Designing a minibinder for an arginine-rich face of a TNase-like protein

How can a small protein grip a surface crowded with arginines? Their side chains are long, flexible and positively charged, and covering them means displacing the water around them. That is the problem posed by this site on a TNase-like domain-containing protein from Gammaproteobacteria bacterium SG8_31. None of these binders has been made or assayed, and all structures and binding effects are computed.

Target sequence: MAAGLLIAACTGELQDQGRVVRIYDGDSLIVQMGDGREVEVRLFGIDAPERRQPWSRRSRQALSGLVRDRQVRLAPVTQDSYGRTVAVMYTLPDGLDVNREMIRQGNAWVYRRYTRDTDLIALETAAREARLGLWALPEAERVPPWQWRSQNRRGGRSENGD

Starting binder, 94 residues: SLKEFFKKFLEQIKVDVAELTKQAKEKLAIEKDPKKRAKLKQLIEDLKDQLEFNKGHIKNIVEGRVSEKEAFKFYDMHLDDMEEIREELAALMQ

This is the structural model for those sequences.
Amino acid sequence: MAAGLLIAACTGELQDQGRVVRIYDGDSLIVQMGDGREVEVRLFGIDAPERRQPWSRRSRQALSGLVRDRQVRLAPVTQDSYGRTVAVMYTLPDGLDVNREMIRQGNAWVYRRYTRDTDLIALETAAREARLGLWALPEAERVPPWQWRSQNRRGGRSENGD
Amino acid sequence: SLKEFFKKFLEQIKVDVAELTKQAKEKLAIEKDPKKRAKLKQLIEDLKDQLEFNKGHIKNIVEGRVSEKEAFKFYDMHLDDMEEIREELAALMQ
């Protein structure tokens, strides 16, 4: 008796693939996965300028340009305390590493507290030396986002802390 | 309603982007400084991207996929972005 098992053809591909449906900044976005779930994603190992920080709009627009109208694949690393999936993102079908491309273009900082990726650090160094993206800003405006967050919390920021 | 507000907001974004794009293109047509020309070209692309960025987010808001809190976060972000673009353009119009 051939019971005929169901062909499980495409479900695995849908589990880690999707399309970007919202972008908050250069490292935070929402992906609608192939199964319809919306996953809040934080790009692993990078830290983009915060809202109202110099280069924030350009960083966000660069991320949008990389991923808009594209299928993406997520490679999850962890989940953070906010419930976000911390991941490396790849565009499809070309396989572009979005996290690395954001660093290569000077649109984000390497977040060295969470990565020892020497290639990523080398890309940041090269972008800095070439004065790409945010590295073209005057030195006083090149504040790491983690430092900017700290300064704005202590510097008398209003209750709108974003 | 939230949907009606953001539908009107998108129409206002289209008007604002078109007006600033027109101003930037008119200035570019007479600008001779290569550095200012490059900045004007970049601002025109920034305005195009700003419109496309907001179309996507407002579609999600209208379709009920975005909380009210998140919707107004995007609203505030757009206001900050346009203020920045207007300031950059104003500096280039001098």
């Amino acid at each position: 008796m051939a019971a005929g098992l169901l062909i499980a053809a495409c479900t695995g591909e849908l589990q880690d693939q999707g399309r970007v449906v919202r972008i908050y900044d250069g490292d935070s976005l929402i992906v609608q996965m192939g199964d319809g779930r919306e996953v809040e994603v934080r790009l692993f190992g990078i830290d983009a300028p915060e809202r109202r920080q110099p280069w924030s709009r350009r960083s966000r627009q660069a991320l949008s340009g990389l991923v808009r109208d594209r299928q993406v694949r997520l490679a999850p690393v962890t989940q953070d305390s906010y419930g976000r999936t911390v991941a490396v993102m790849y565009t499809l079908p070309d396989g572009l590493d979005v996290n690395r491309e954001m660093i290569r273009q000077g649109n984000a900082w390497v977040y060295r507290r969470y990565t020892r990726d020497t290639d990523l650090i080398a890309l940041e160094t090269a972008a800095r030396e070439a004065r790409l993206g945010l590295w073209a800003l005057p030195e006083a405006e090149r504040v790491p986002p983690w430092q900017w967050r700290s300064q704005n919390r202590r510097g008398g920021r209003s209750e709108n802390g974003d | 309603s939230l949907k009606e507000f953001f539908k009107k907001f998108l129409e206002q974004i289209k008007v604002d982007v078109a007006e600033l794009t027109k101003q930037a293109k008119e200035k570019l047509a007479i600008e001779k400084d290569p550095k200012k020309r490059a900045k004007l070209k970049q601002l025109i692309e920034d305005l195009k991207d700003q419109l496309e960025f907001n179309k996507g987010h407002i579609k999600n808001i209208v379709e009920g996929r975005v909380s009210e809190k998140e919707a107004f976060k995007f609203y505030d972000m757009h206001l900050d972005d346009m203020e920045e673009i207007r300031e950059e353009l104003a500096a280039l119009m001098q």

The binder's second and third helices face a target helix bearing R57, R58, R60 and Q61, and a strand running from V21 to Y24. Each round is compared with the working design, the best so far.

Q: Binder G56, in helix 2, has no steady contact with the target. Is predicted binding diminished in the G56I variant?

A: No, it is enhanced, and G56I enters the working design. Isoleucine rests against target V21, probably supplying a hydrophobic contact that glycine cannot offer.

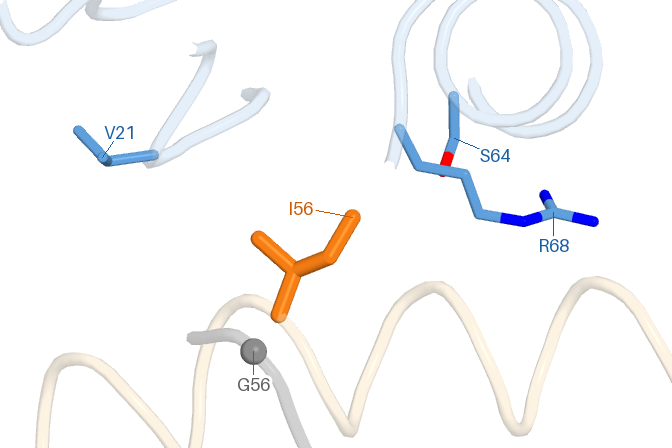
G56I near target V21, S64 and R68, with the old side chain gray, the new one orange and target residues blue. Here and below, any dashes link polar atoms that lie close in one sampled model; the text goes by what most predictions agree on, which may be fewer bonds.

Q: Binder D81, in helix 3, lies against target R57 and forms a salt bridge with R60. How does D81E alter modelled recognition of the target?

A: Recognition worsens sharply, and no reliable bound arrangement emerges. The charge is the same, so the extra methylene may push the carboxylate beyond where it fits. D81 stays.

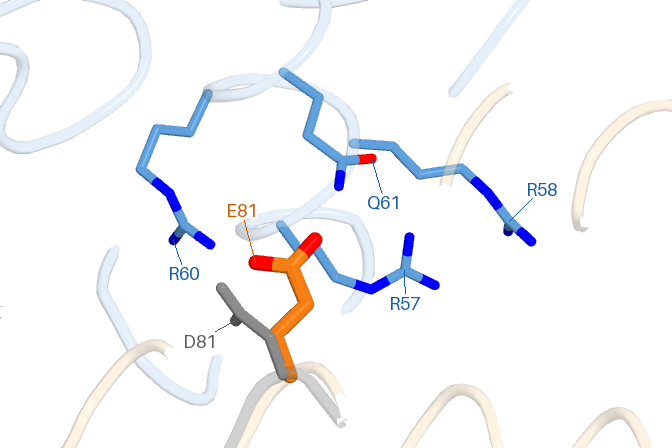
D81E, overlaid on the earlier design's pose, with target R57, R58, R60 and Q61.

Q: Binder F53, in helix 2, nestles against target I23 and R60. How does F53Y affect the computed favourability of binding?

A: It goes up, and Y53 is kept. Tyrosine retains those contacts and adds hydrogen bonds to target R60 and the I23 backbone. Its hydroxyl seems to suit a spot that is partly greasy and partly polar.

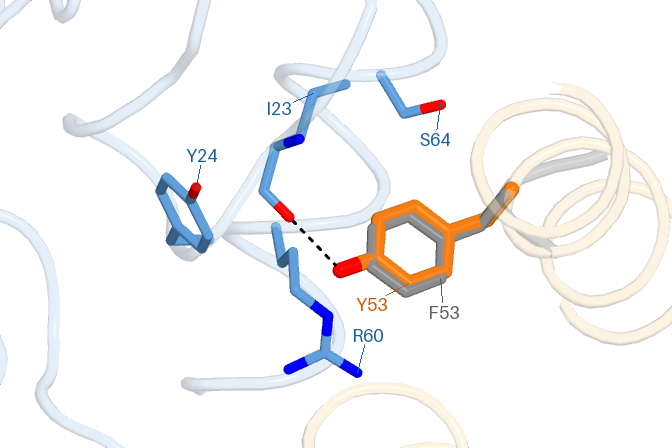
F53Y with target I23, Y24, R60 and S64.

Q: Binder Q50, in helix 2, hydrogen-bonds to target Q61. What does Q50N do to the predicted interaction?

A: The interaction is diminished, so Q50 remains. Asparagine still bonds to Q61, but binder I56 loses touch with target V21. The shorter amide may shift how the helix sits in this design.

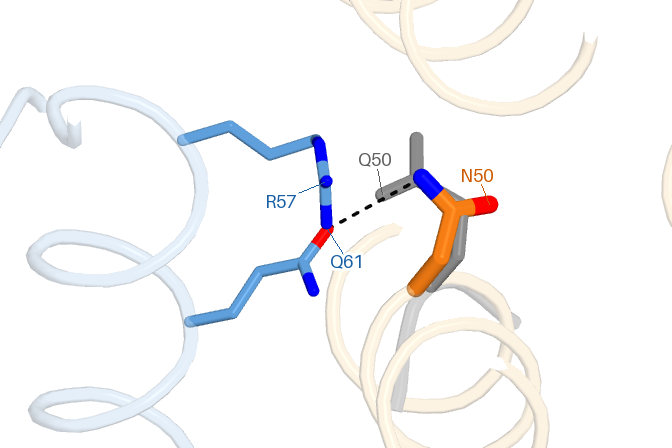
Q50N with target R57 and Q61.

Q: Binder I85, in helix 3, leans on target R57. Is binding expected to be diminished in the I85Y variant?

A: Yes, greatly, and the complex can no longer be modelled with confidence. Tyrosine may be too bulky for the space beside R57. Isoleucine is retained.

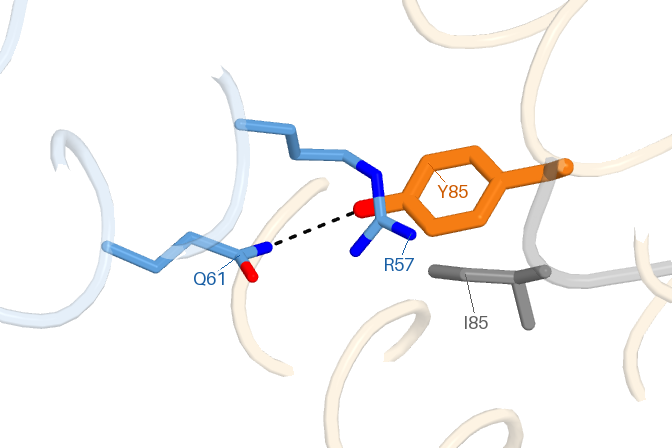
I85Y with target R57 and Q61.

Q: In binder helix 2, Q50 bonds to target Q61 and E52 touches target R68. How do Q50S and E52D together alter predicted recognition?

A: Recognition worsens, and neither is kept. D52 gains a salt bridge to R68, but binder D49 loses its own, and S50 only grazes Q61. The binder's Y53 also loses its bond to target R60, and I56 its contact with V21. These losses may outweigh the gain, though neither substitution can be blamed alone.

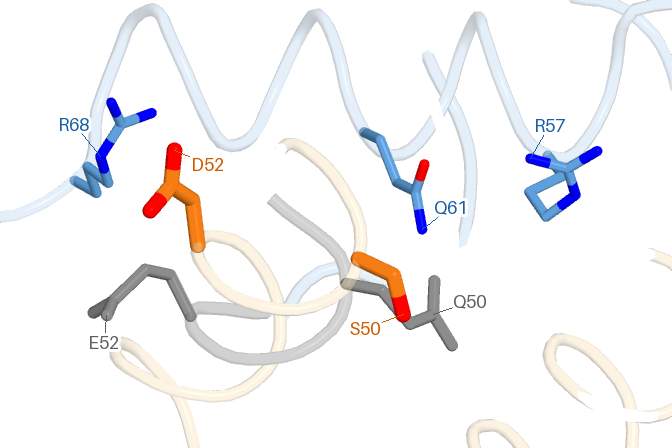
Q50S and E52D with target R57, Q61 and R68.

Q: Binder Y53 touches and hydrogen-bonds to target I23 and R60. What happens to the computed favourability of binding with Y53R?

A: It falls steeply, leaving the binder without a dependable placement. Arginine likely suffers both from lacking the aromatic ring and from bringing positive charge toward R60. Tyrosine stays.

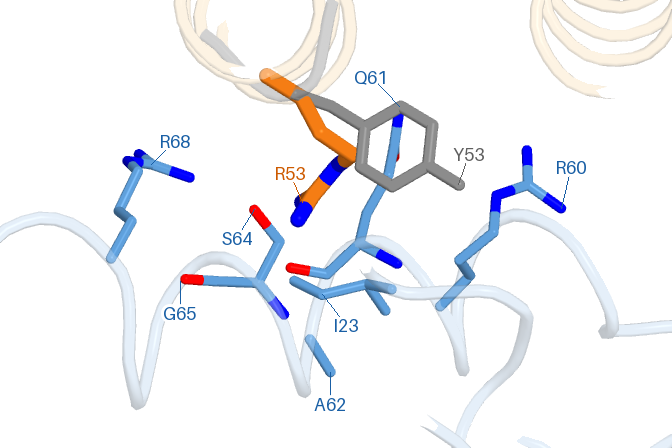
Y53R, overlaid on the earlier design's pose, with target residues including I23, R60, Q61 and S64.

Q: Binder E84, in helix 3, forms a salt bridge with target R57. How does E84D change the modelled interaction?

A: It is much diminished, and E84 remains. Aspartate still bridges to R57, so the contacts do not explain the drop.

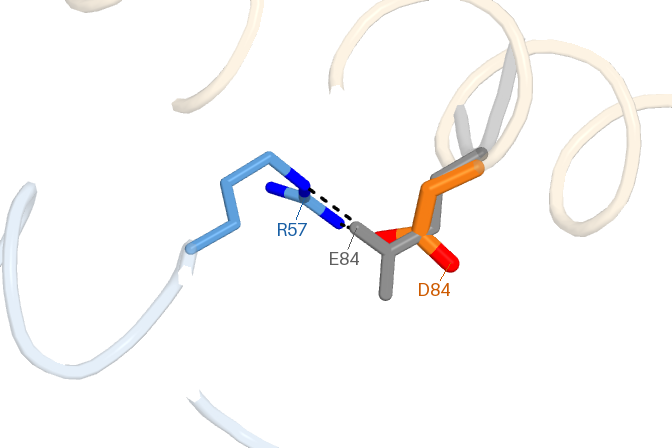
E84D with target R57.

Q: Binder E88, in helix 3, pairs with target R57 and R58. Is predicted binding diminished in the E88R variant?

A: Yes, severely, and no convincing complex is found. Reversing the charge presumably turns attraction to those arginines into repulsion. E88 stays.

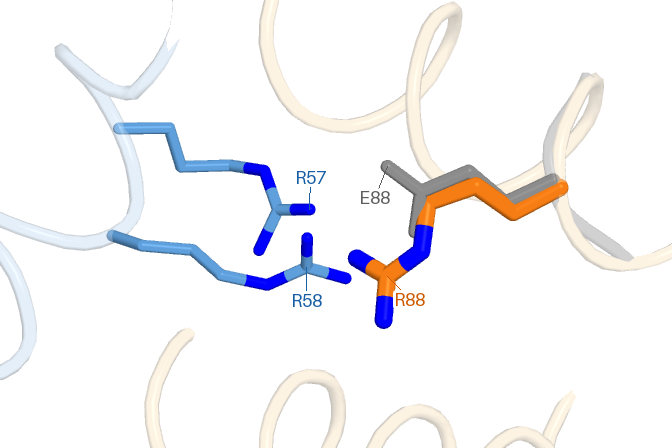
E88R, overlaid on the earlier design's pose, with target R57 and R58.

Q: Binder H57, in helix 2, lies against target R22 and hydrogen-bonds to the I23 backbone. How does H57E alter computed recognition?

A: Recognition improves greatly, and E57 joins the working design. Glutamate preserves those contacts and adds a salt bridge to R22, a likely source of the gain. The wider interface shifts too: binder D46 gains contacts with target R58 and Q61, and binder K59 pairs with target D69, while the binder's D49 and E52 release R68 and Y53 stops resting on I23.

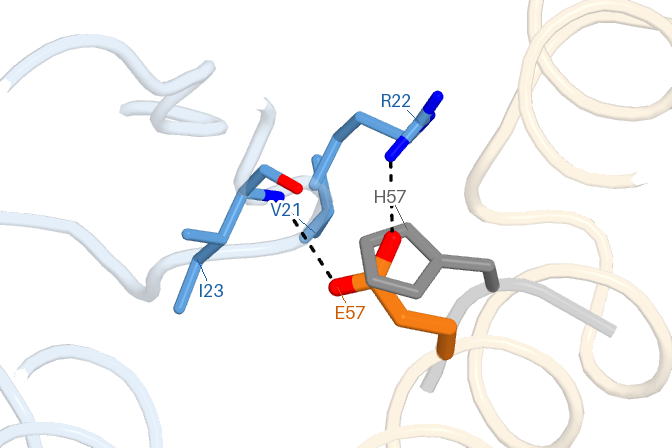
H57E with target V21, R22 and I23.

Q: Binder M77, in helix 3, sits against target Y24 and R60. How does M77L affect the predicted favourability of binding?

A: It is essentially unaffected, so M77 remains. Leucine keeps R60 and trades Y24 for target R51, which also bonds to the backbone of binder D76. Either hydrophobic side chain appears adequate.

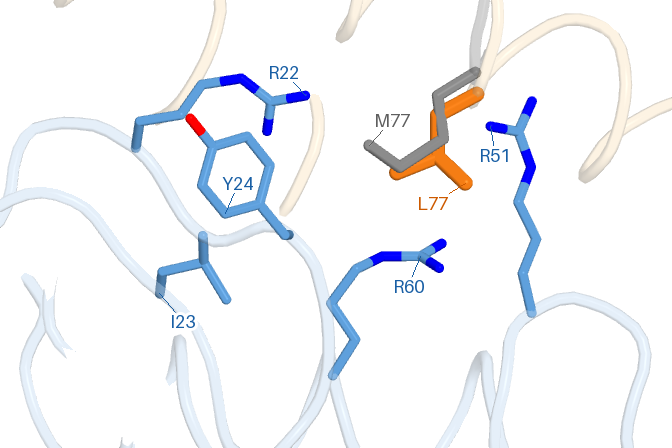
M77L with target R22, I23, Y24, R51 and R60.

Q: Binder D46, in helix 2, bridges to target R57, touches R58 and bonds to Q61. Binder R65, in a loop, lies against target V21 and the like-charged R19. What do D46T and R65D together do to the modelled interaction?

A: It is heavily diminished, with no trustworthy binding geometry, and both are discarded. Removing the acid beside R57 is a plausible cause, but the two effects cannot be separated.

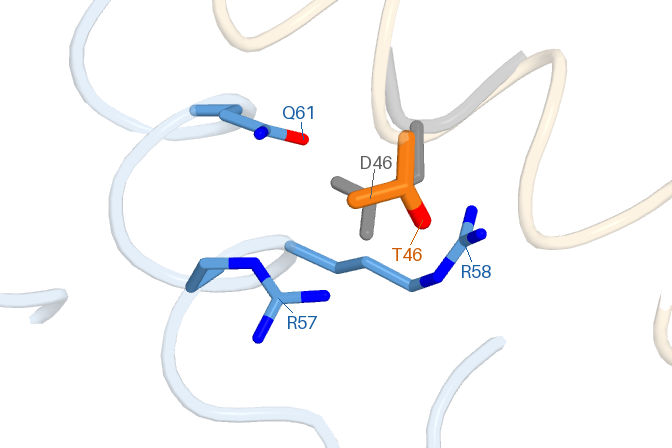
D46T, overlaid on the earlier design's pose, with target R57, R58 and Q61.

Q: Binder K73, in helix 3, only brushes target R22. Is binding expected to be diminished in the K73L variant?

A: Yes, by a wide margin, so K73 stays. Leucine is equally peripheral, yet binder D46 loses its contacts with target R58 and Q61, and binder K59 its bridge to D69. The local contacts do not explain these distant changes.

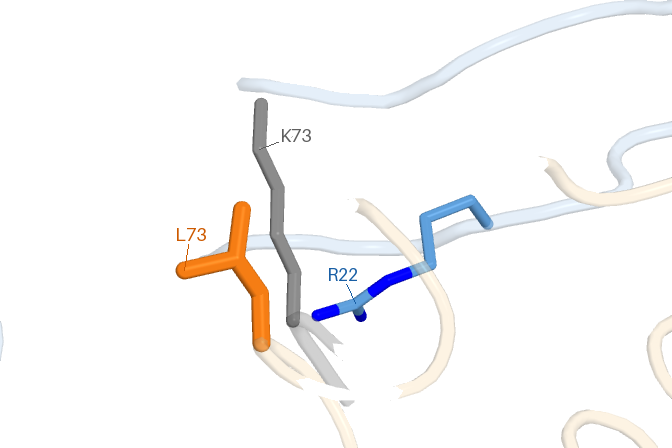
K73L with target R22.

Q: Binder Q50 bonds to target Q61, while binder D76, in helix 3, has no lasting target contact. How do Q50N and D76E together alter predicted recognition?

A: Recognition improves, and both are carried forward. N50 keeps the bond to Q61 and E76 stays clear of the target, while binder Y53 gains a hydrogen bond to target R60 and contacts with Q61 and S64. Better seating of that ring may be the reason. Q50N alone scored worse before H57E was present, so its effect may depend on context, and neither substitution can claim the credit.

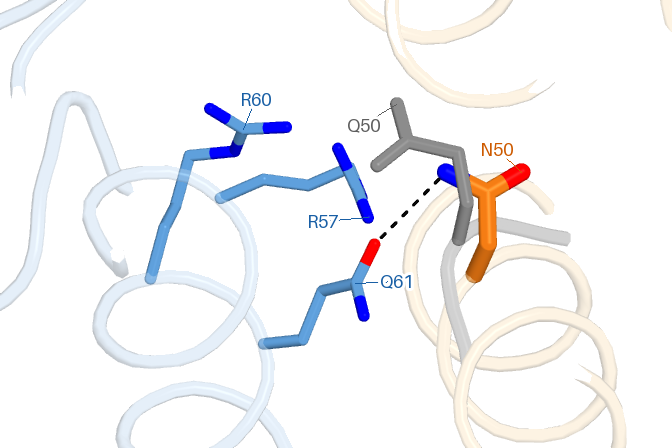
Q50N with target R57, R60 and Q61.

Q: Binder E84 still bridges to target R57. How does E84D affect the computed favourability of binding in the present working design?

A: It is about unchanged, and E84 is retained. Aspartate now pairs with target R52 instead. That alternative partner may compensate, which would help explain why the same substitution was costly earlier.

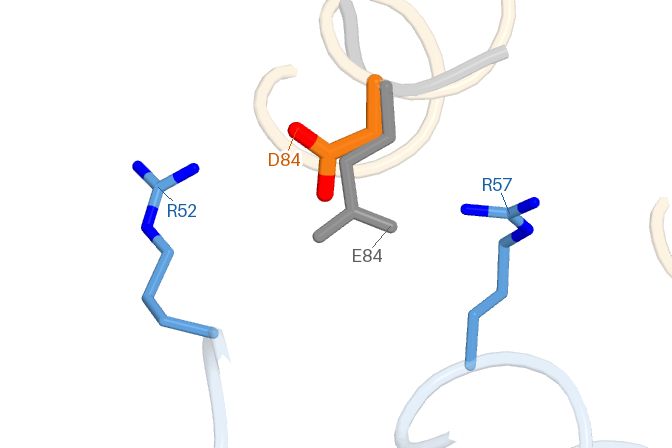
E84D with target R52 and R57.

The best design overall carries Q50N, F53Y, G56I, H57E and D76E. It has a confidently modelled interface and is predicted to bind far better than the start.

Final sequence: SLKEFFKKFLEQIKVDVAELTKQAKEKLAIEKDPKKRAKLKQLIEDLKDNLEYNKIEIKNIVEGRVSEKEAFKFYEMHLDDMEEIREELAALMQ

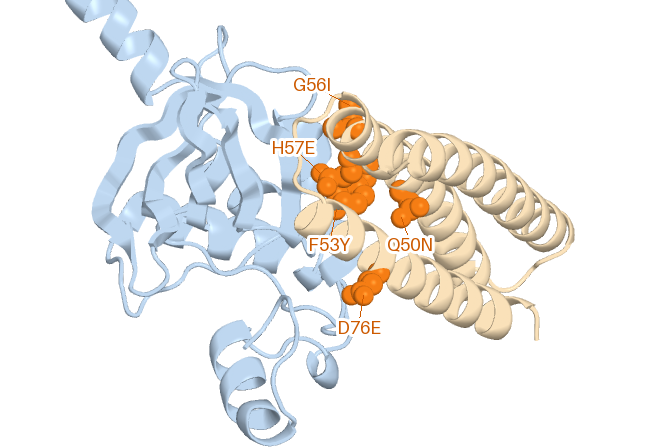
The final complex, with the target pale blue, the binder pale orange and side chains that differ from the start as orange spheres.

What does this target want? The predictions favor acids facing its arginines: binder E57 at target R22, D81 at R60, E84 at R57, and D46 and E88 at R57 and R58. They favor tyrosine at binder position 53, bonding to target R60 and the I23 backbone, and an amide at 50 for target Q61. Hydrophobic side chains suit binder positions 56, 77 and 85, with I56 ending up against target R68, M77 against R60 and I85 against R57.

The predictions disfavor arginine at binder positions 53 and 88, a longer acid at 81, tyrosine at 85 and leucine at 73. They also counsel care in shortening side chains at 50 and 84, where the result appears to depend on the rest of the design.